The binder covered a largely helical surface of the phage tail tube assembly chaperone from Oenococcus oeni. This surface combined hydrophobic patches, an acidic stretch where a helix ran into a loop, and a lysine-rich C-terminal end.

Target sequence: MKILVKEFQEKPFEVPSSNRNVKKSLKIQISMNEADDIKDKSPLEIFKIRESNLDEMKIFIVETLRLNPKQIEKYDDLDVYSQIPSIAGHISGRLLGVPEDVFQKSVEEADKAKK

Starting antibody Fv: VH: EVQLVQSGAEVKKPGESLKISCKGSGYSFAYLLPGWVRQMPGKGLEWMGYINALLLITRYSEKFKVQVTISADKSISTAYLQWSSLKASDTAMYYCARDLKLNFFATFFPVWGQGTLVTVSS VL: DIVMTQTPLSLSVTPGQPASISCRSSQSLLNLFGVYRLHWYLQKPGQSPQLLIYEASDQFSGVPDRFSGSGSGTDFTLKISRVEAEDVGVYYCMQSISRELTFGQGTKVEIK

Computed backbone of the complex, before any changes:
């Protein structure tokens, strides 16, 4: 399938809807979802969860899009709090069957939520 | 605007089953974590649970996880709340609401249904 | 579970005067991405809840500018700069940092 990630290039990436990519997408969605659950965790546990989640998102994005070294340099300059989670959510959502128009409408609704 | 339309008010007896519905418009409902909130008469809001219709994973409040079943049918943009055996204490207003969880930016509920009043009395 | 404590539980306000509602959580609501998972809702009499403020301080579209949210960590505040008759209802804070989503007990706002 074609997935546009403007942060890395102007042309859509060609991303196979393979069993491997779908399974990676399931795992990253679960990981990102679990990273929000910090109830009763120590400061050390929170640091470990944050580090692990950041590493997992990078591996997922780099491997799934097959980023080249120049694009990996761009990755390292992206906002870890907004841009990286958005990109990971977009790629994984598409591979799990979310249509691009549904995803774009969700982005528009989130933008409208801010005044 | 996005709309959530809930099924009509229900009057039931203890021990009866019930399934109420919440229908969204467009594609986004099935992917945006439809969920349920209870409000007992004169009381506050209680989160019951939601379904991630993308992953087909349901999260329940501990209080409600053995009392109700939450489900969804993506093909008709509909979420459901179901009881196998109603109790008088289930008398309440039930709201559906949807969340924006496609890319982990927002976990707030901007869109609410009109509510379904369920009355359970002998 | 994360306990959400609202104060006051009831508030009687003269029209045109400011109002302030406090919400305190039993643990930090800051997520791994620097976002406070704290939201404010108003339920007007006979109506469904409506979102006012999300992520502690971001005003939802269509909400009057007189509503503002602030706070950090465990302590959050909703302010109404000039209360109007249409602002009557019950205000709820809600946390979404945990898998167990919880509301505060509500603050009833009345006009005196």
């Amino acid at each position: 399938m074609k997935i546009l990630v403007k942060e890395f290039q102007e042309k859509p990436f060609e991303v196979p809807s393979s069993n491997r990519n779908v399974k990676k997408s399931l795992k990253i969605q679960i990981s990102m979802n679990e990273a929000d659950d910090i109830k009763d965790k120590s400061p050390l546990e929170i640091f470990k969860i944050r580090e692990s989640n950041l590493d997992e998102m990078k591996i997922f994005i780099v491997e799934t899009l097959r980023l080249n070294p120049k694009q990996i340099e761009k990755y390292d300059d992206l906002d870890v709090y907004s841009q990286i989670p958005s990109i990971a959510g977009h790629i994984s959502g598409r591979l799990l069957g979310v249509p691009e128009d549904v995803f774009q409408k969700s982005v528009e609704e989130a933008d409208k939520a801010k005044k | 605007e996005v709309q959530l339309v809930q099924s009509g008010a229900e009057v039931k007896k203890p021990g009866e089953s019930l399934k109420i519905s919440c229908k969204g418009s467009g594609y986004s409902f099935a992917y945006l974590l439809p969920g349920w909130v209870r409000q007992m008469p004169g009381k506050g809001l209680e989160w019951m649970g939601y379904i991630n219709a993308l992953l087909l994973i349901t999260r329940y409040s501990e209080k409600f996880k053995v009392q109700v079943t939450i489900s969804a049918d993506k093909s008709i943009s509909t979420a459901y709340l179901q009881w196998s055996s109603l109790k008088a204490s289930d008398t309440a207003m039930y709201y559906c609401a949807r969340d924006l969880k496609l890319n982990f930016f927002a976990t707030f509920f901007p869109v609410w249904g009109q509510g379904t009043l369920v009355t359970v009395s002998s | 579970d994360i306990v959400m404590t609202q104060t006051p539980l009831s508030l009687s306000v003269t029209p045109g005067q400011p109002a302030s509602i406090s919400c305190r959580s039993s643990q930090s609501l800051l997520n791994l991405f620097g976002v406070y998972r704290l939201h404010w809702y108003l339920q007007k009499p006979g109506q469904s809840p409506q979102l006012l403020i999300y992520e502690a301080s971001d005003q939802f579209s269509g909400v009057p500018d007189r509503f503002s949210g602030s706070g950090s960590g465990t302590d959050f505040t909703l302010k109404i700069s000039r209360v109007e008759a249409e602002d009557v209802g019950v205000y709820y804070c809600m946390q979404s940092i945990s898998r167990e989503l919880t509301f505060g007990q509500g603050t009833k706002v009345e006009i005196k």

Residues are numbered sequentially along each chain. Binder residues carry the prefix VH or VL, and all others belong to the target. Every structure and outcome was predicted by computer, and nothing was measured in the laboratory.

Each design introduced swaps into the parent, the best design up to that point. In the first parent, VH lay against the hydrophobic residues from L96 to F103, while VL formed salt bridges with the acidic stretch and with K115.

## Design 1: VL Q59V

Carrying VL Q59V, the modelled complex appeared about as stable as the parent. The CDR-L2 glutamine had rested against K115 and hydrogen-bonded to it. Valine kept only the packing, which suggested that the bond contributed little in this setting. The swap was not kept.

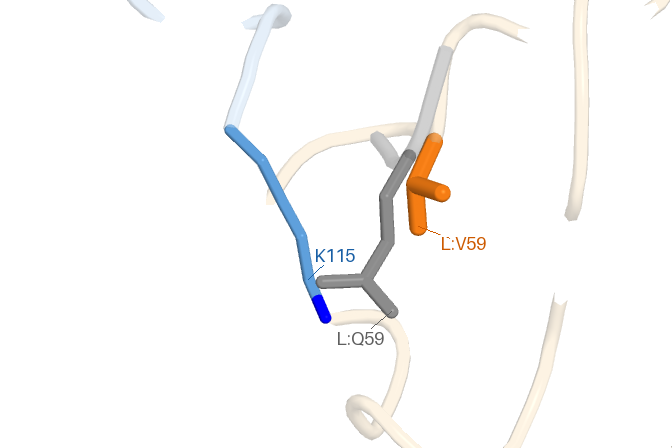
VL Q59V beside target K115, with the old side chain in gray, the new one in orange and the target in blue. Each close-up shows one of several predicted models, with close polar atoms joined by dashes; the text goes by what most predictions agree on, which may be fewer bonds.

## Design 2: VH L32T and R59T, VL S98H

In the variant with VH L32T, VH R59T and VL S98H, predicted recognition of the target roughly equalled the parent's. All three original residues had only grazed the target. The threonines made no lasting contact, and the histidine brushed I38 and K39.

The binder shifted, gaining contacts with S106 and E109 while losing others with P99 and A35. These changes may have cancelled out, and the parent was retained.

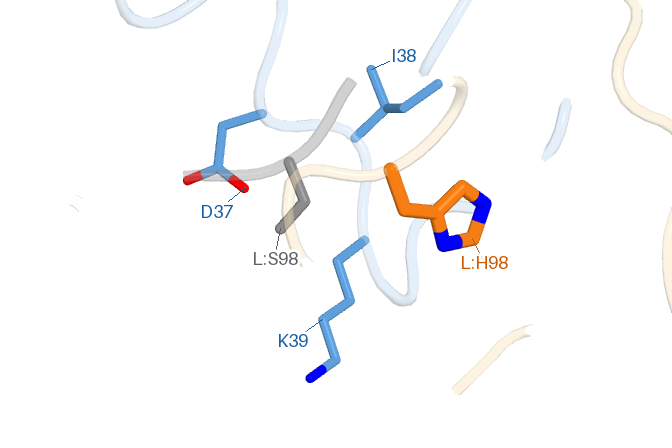
VL S98H with target D37, I38 and K39.

## Design 3: VH N103T, VL Q27Y and F33Y

In the model, VH N103T, VL Q27Y and VL F33Y left the binder no better or worse at binding. In CDR-L1, VL Y27 bonded to the backbone of I38 instead of D40, and VL Y33 added M32 and M57 to the existing packing against Y81 and P85. VH position 103 stayed out of steady contact. The extra contacts brought no clear benefit, and the swaps were dropped.

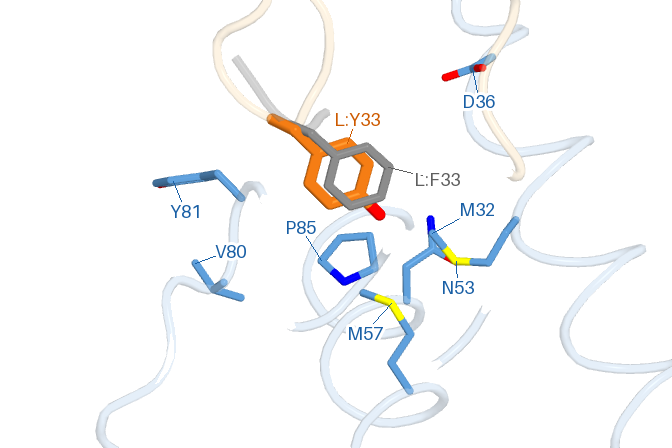
VL F33Y among target residues including M32, M57, Y81 and P85.

## Design 4: VH N103H, VL L32I

With VH N103H and VL L32I, the complex was predicted to be more stable than the parent. The CDR-L1 isoleucine preserved contact with A35 and R50 but exchanged I38 and I46 for I49 and N53. The CDR-H3 histidine just reached G89, and VH L55 gained packing against Q29.

Isoleucine branches closer to the backbone than leucine and may have fitted these helices better, although neither swap was tested alone. Both were carried forward.

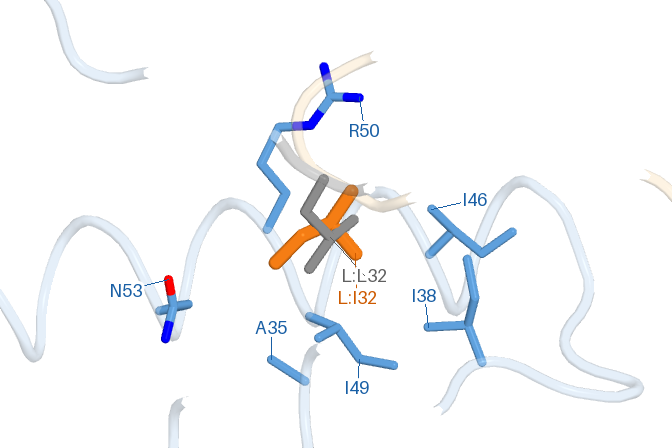
VL L32I with target A35, I38, I46, I49, R50 and N53.

## Design 5: VH A106L

In the VH A106L variant, predicted recognition improved over the parent. The CDR-H3 alanine had made no steady contact, and leucine only skimmed D36. Elsewhere, VH L55 gained I30, while contacts with A88 and D37 were lost. So light a touch did not explain the gain, though the larger side chain may have supported the loop. This design became the parent.

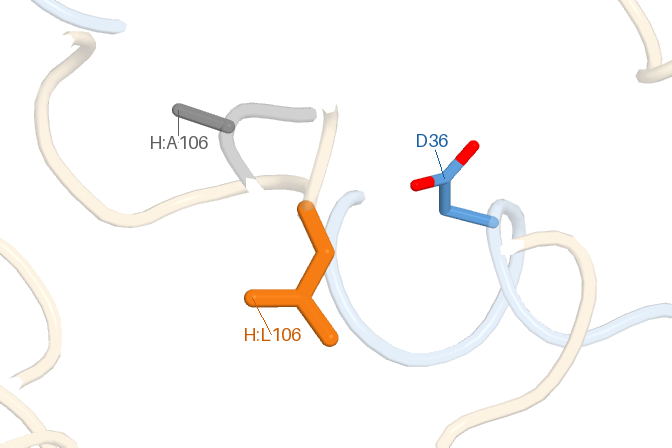
VH A106L near target D36.

## Design 6: VH L55Y and F104L, VL Q59Y

VH L55Y, VH F104L and VL Q59Y left the modelled binder far worse at binding. In CDR-H2, VH L55 had lain against Q29, I30 and N33. Tyrosine hydrogen-bonded to Q29 and reached L96 but gave up the other two. VH L104 kept the phenylalanine's partners, and VL Y59 packed against K115.

The bulky ring at VH position 55 may have suited the helix poorly, but its effect could not be separated from the others. All three swaps were discarded.

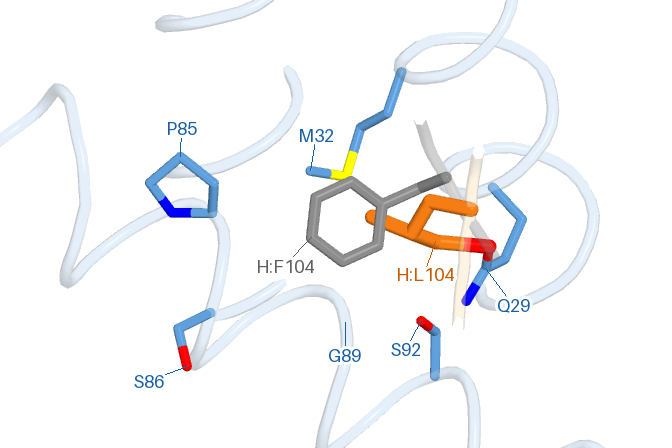
VH F104L among target residues including Q29, M32 and G89.

## Design 7: VL R37H and S98G

Carrying VL R37H and VL S98G, the computed complex appeared far less stable than the parent. VL R37 had formed a salt bridge with D36, while VL S98 had bonded to D37 and leaned on K39. The variant could not be placed reliably, so its contacts were unknown. Histidine is shorter than arginine and mostly uncharged, and glycine has no hydroxyl, so a lost hold on the two aspartates was a plausible cause. The parent stood.

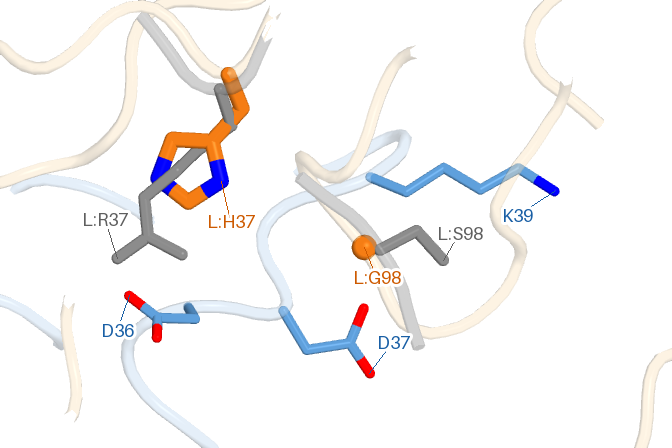
VL R37H and VL S98G with target D36, D37 and K39.

## Design 8: VH L33P, F104G and F105R

With VH L33P, VH F104G and VH F105R, predicted recognition was better than in the parent. The two CDR-H3 phenylalanines had covered Q29, M32, D36, P85 and G89, whereas glycine merely brushed M32 and arginine D36. VH position 33 had no steady contact before or after. VL gained backbone hydrogen bonds to K115 and D37.

The aromatic packing thus seemed dispensable. A positive charge near the acidic stretch or altered loop shapes might have helped, but no swap was isolated. All three entered the parent.

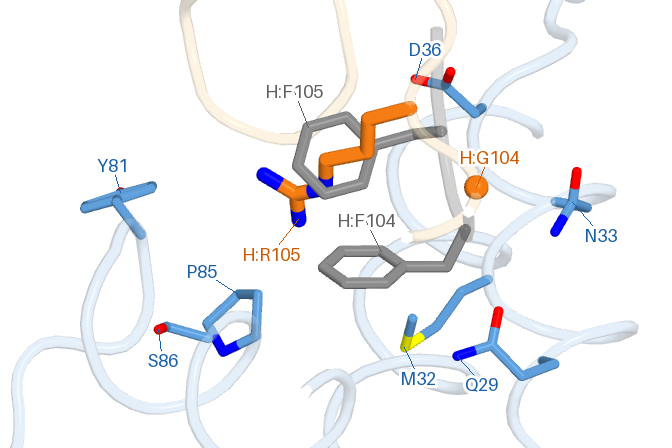
VH F104G and VH F105R with target residues including Q29, M32, D36 and P85.

## Design 9: VH R105I, VL N31D and S61N

In the model, VH R105I, VL N31D and VL S61N made binding much worse. Isoleucine put a nonpolar group against D36 in place of a nearby positive charge. VL D31 set a negative charge beside the same aspartate, which asparagine had lightly touched. VL N61 kept the backbone bond to A113 but lost the serine's bond to K112. Poorer charge matching around D36 was a likely contributor, and the swaps were rejected.

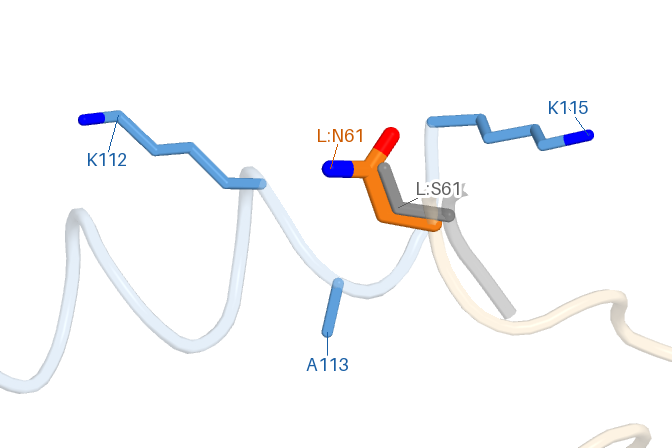
VL S61N beside target K112, A113 and K115.

## Design 10: VL N31I, I97K and R99Y

Bearing VL N31I, VL I97K and VL R99Y, the complex was predicted to be far less stable than the parent. VL I31 packed against I38, and VL K97 preserved both packing and a backbone bond there. VL Y99 still lay against D37 but lacked the arginine's salt bridge and backbone bond, and the binder shifted. Losing this CDR-L3 charge pair may have driven the decline. None of the swaps was kept.

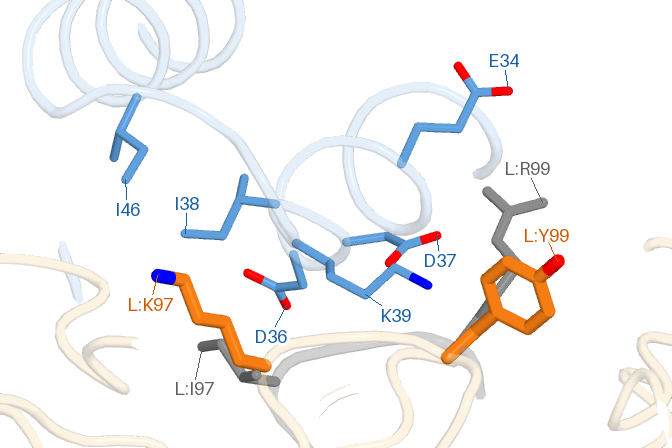
VL I97K and VL R99Y with target residues including E34, D37 and I38.

## Design 11: VH L106D, VL Q59G and S98R

In the variant with VH L106D, VL Q59G and VL S98R, predicted recognition was far poorer than in the parent. Aspartate lost the leucine's light contact with D36, and glycine lost the glutamine's bonds to K115. Arginine bonded to the backbone of D36, whereas serine had bonded to D37. Replacing the leucine favored in design 5 with an acid near an acidic surface probably hurt, though all three swaps could have contributed. The parent was unchanged.

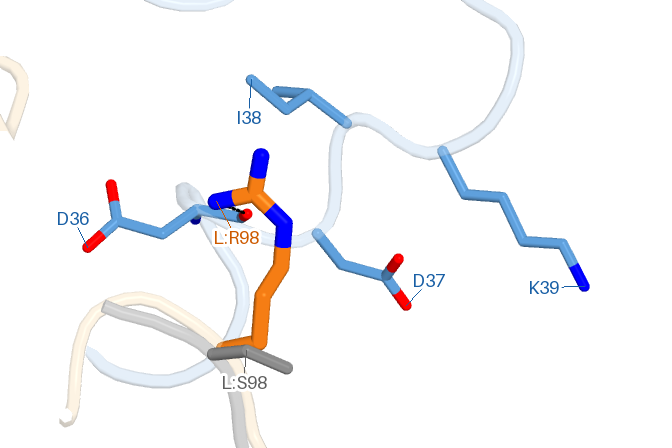
VL S98R with target D36, D37, I38 and K39.

## Design 12: VH S28G and I57L, VL G34L

VH S28G, VH I57L and VL G34L left the modelled binder better at binding. The new CDR-L1 leucine reached Y81, where glycine had made no steady contact. VH G28 loosened the contact with V102, and VH position 57 remained off the interface. Elsewhere, VL F33 gained M57, VL N31 bonded to D36, and the VH R105 backbone bonded to N33.

Fuller hydrophobic cover around Y81 was a reasonable explanation, although the gain belonged to the set. All three swaps were carried forward.

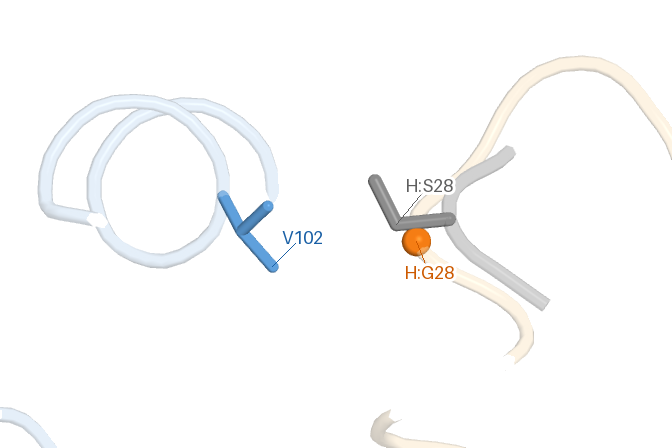
VH S28G beside target V102.

## Design 13: VH R98N

Carrying VH R98N, the computed complex appeared less stable than the parent. The arginine at the base of CDR-H3 had formed a salt bridge with E109, whereas the shorter, neutral asparagine made no lasting contact. New packing by VH Y27 on the same helix did not compensate, suggesting that the charge pair mattered. Arginine was retained.

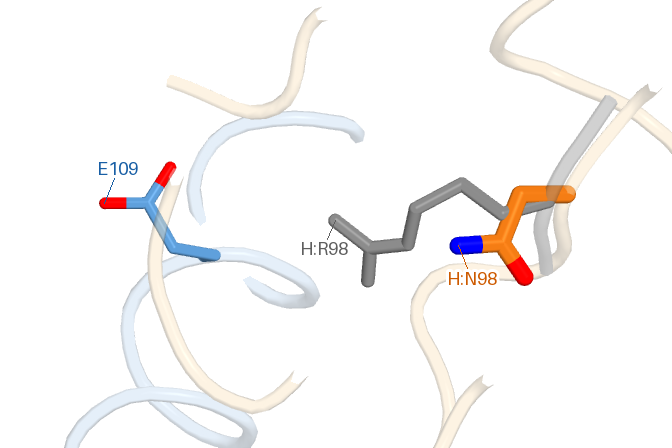
VH R98N with target E109.

## Design 14: VH L55S and L102V

With VH L55S and VH L102V, predicted recognition was poorer than in the parent. Serine gave up packing against Q29, I30 and N33 for glancing contacts. Valine kept S106 but traded F103 for V98, and VH R105 lost hydrogen bonds to N33 and D36. Either smaller side chain may have filled its site less well, and neither was adopted.

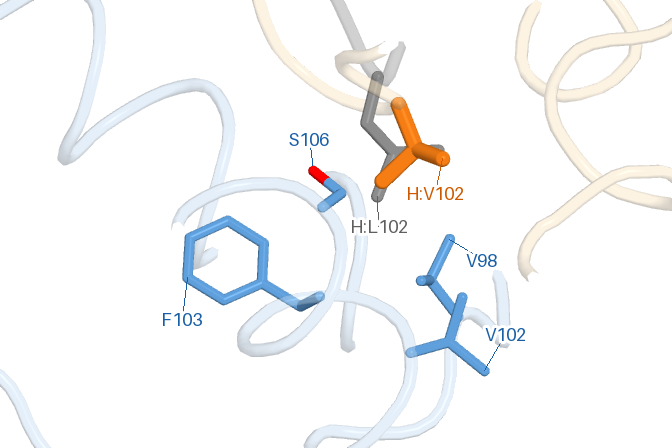
VH L102V with target V98, V102, F103 and S106.

## What the target wants from a binder

Design 12 was the best overall, with a confidently modelled interface and far better predicted binding than the start. Its VH carried S28G, L33P, I57L, N103H, F104G, F105R and A106L, and its VL carried L32I and G34L.

Final sequences: VH: EVQLVQSGAEVKKPGESLKISCKGSGYGFAYLPPGWVRQMPGKGLEWMGYINALLLLTRYSEKFKVQVTISADKSISTAYLQWSSLKASDTAMYYCARDLKLHGRLTFFPVWGQGTLVTVSS VL: DIVMTQTPLSLSVTPGQPASISCRSSQSLLNIFLVYRLHWYLQKPGQSPQLLIYEASDQFSGVPDRFSGSGSGTDFTLKISRVEAEDVGVYYCMQSISRELTFGQGTKVEIK

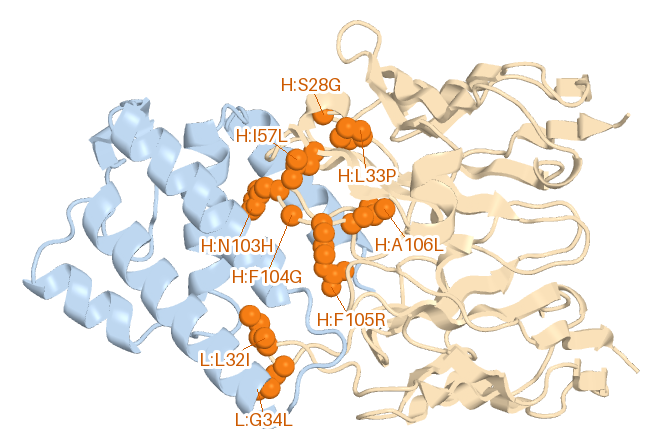
The final complex, with the target in pale blue, the binder in pale orange and the side chains that differ from the start as orange spheres.

The predictions favored arginines facing the target's acids: VL R37 and VH R105 at D36, VL R99 at D37, and VH R98 at E109. Around these, they favored aliphatic side chains, with VH L55 against Q29 and I30, VH L102 against F103, VL I32 against A35 and R50, and VL L34 against Y81. VL position 33 accepted either phenylalanine or tyrosine. The firmest preferences were for VH R98 and VH L106, which single swaps isolated, while the rest were inferred from groups.

The predictions disfavored designs that removed those arginines, placed acids near D36, or replaced VH L55 with a much larger or smaller residue. Added aromatic contact brought no reliable gain, and the favored binder instead matched the target's charges and covered its hydrophobic patches mainly with medium-sized nonpolar side chains.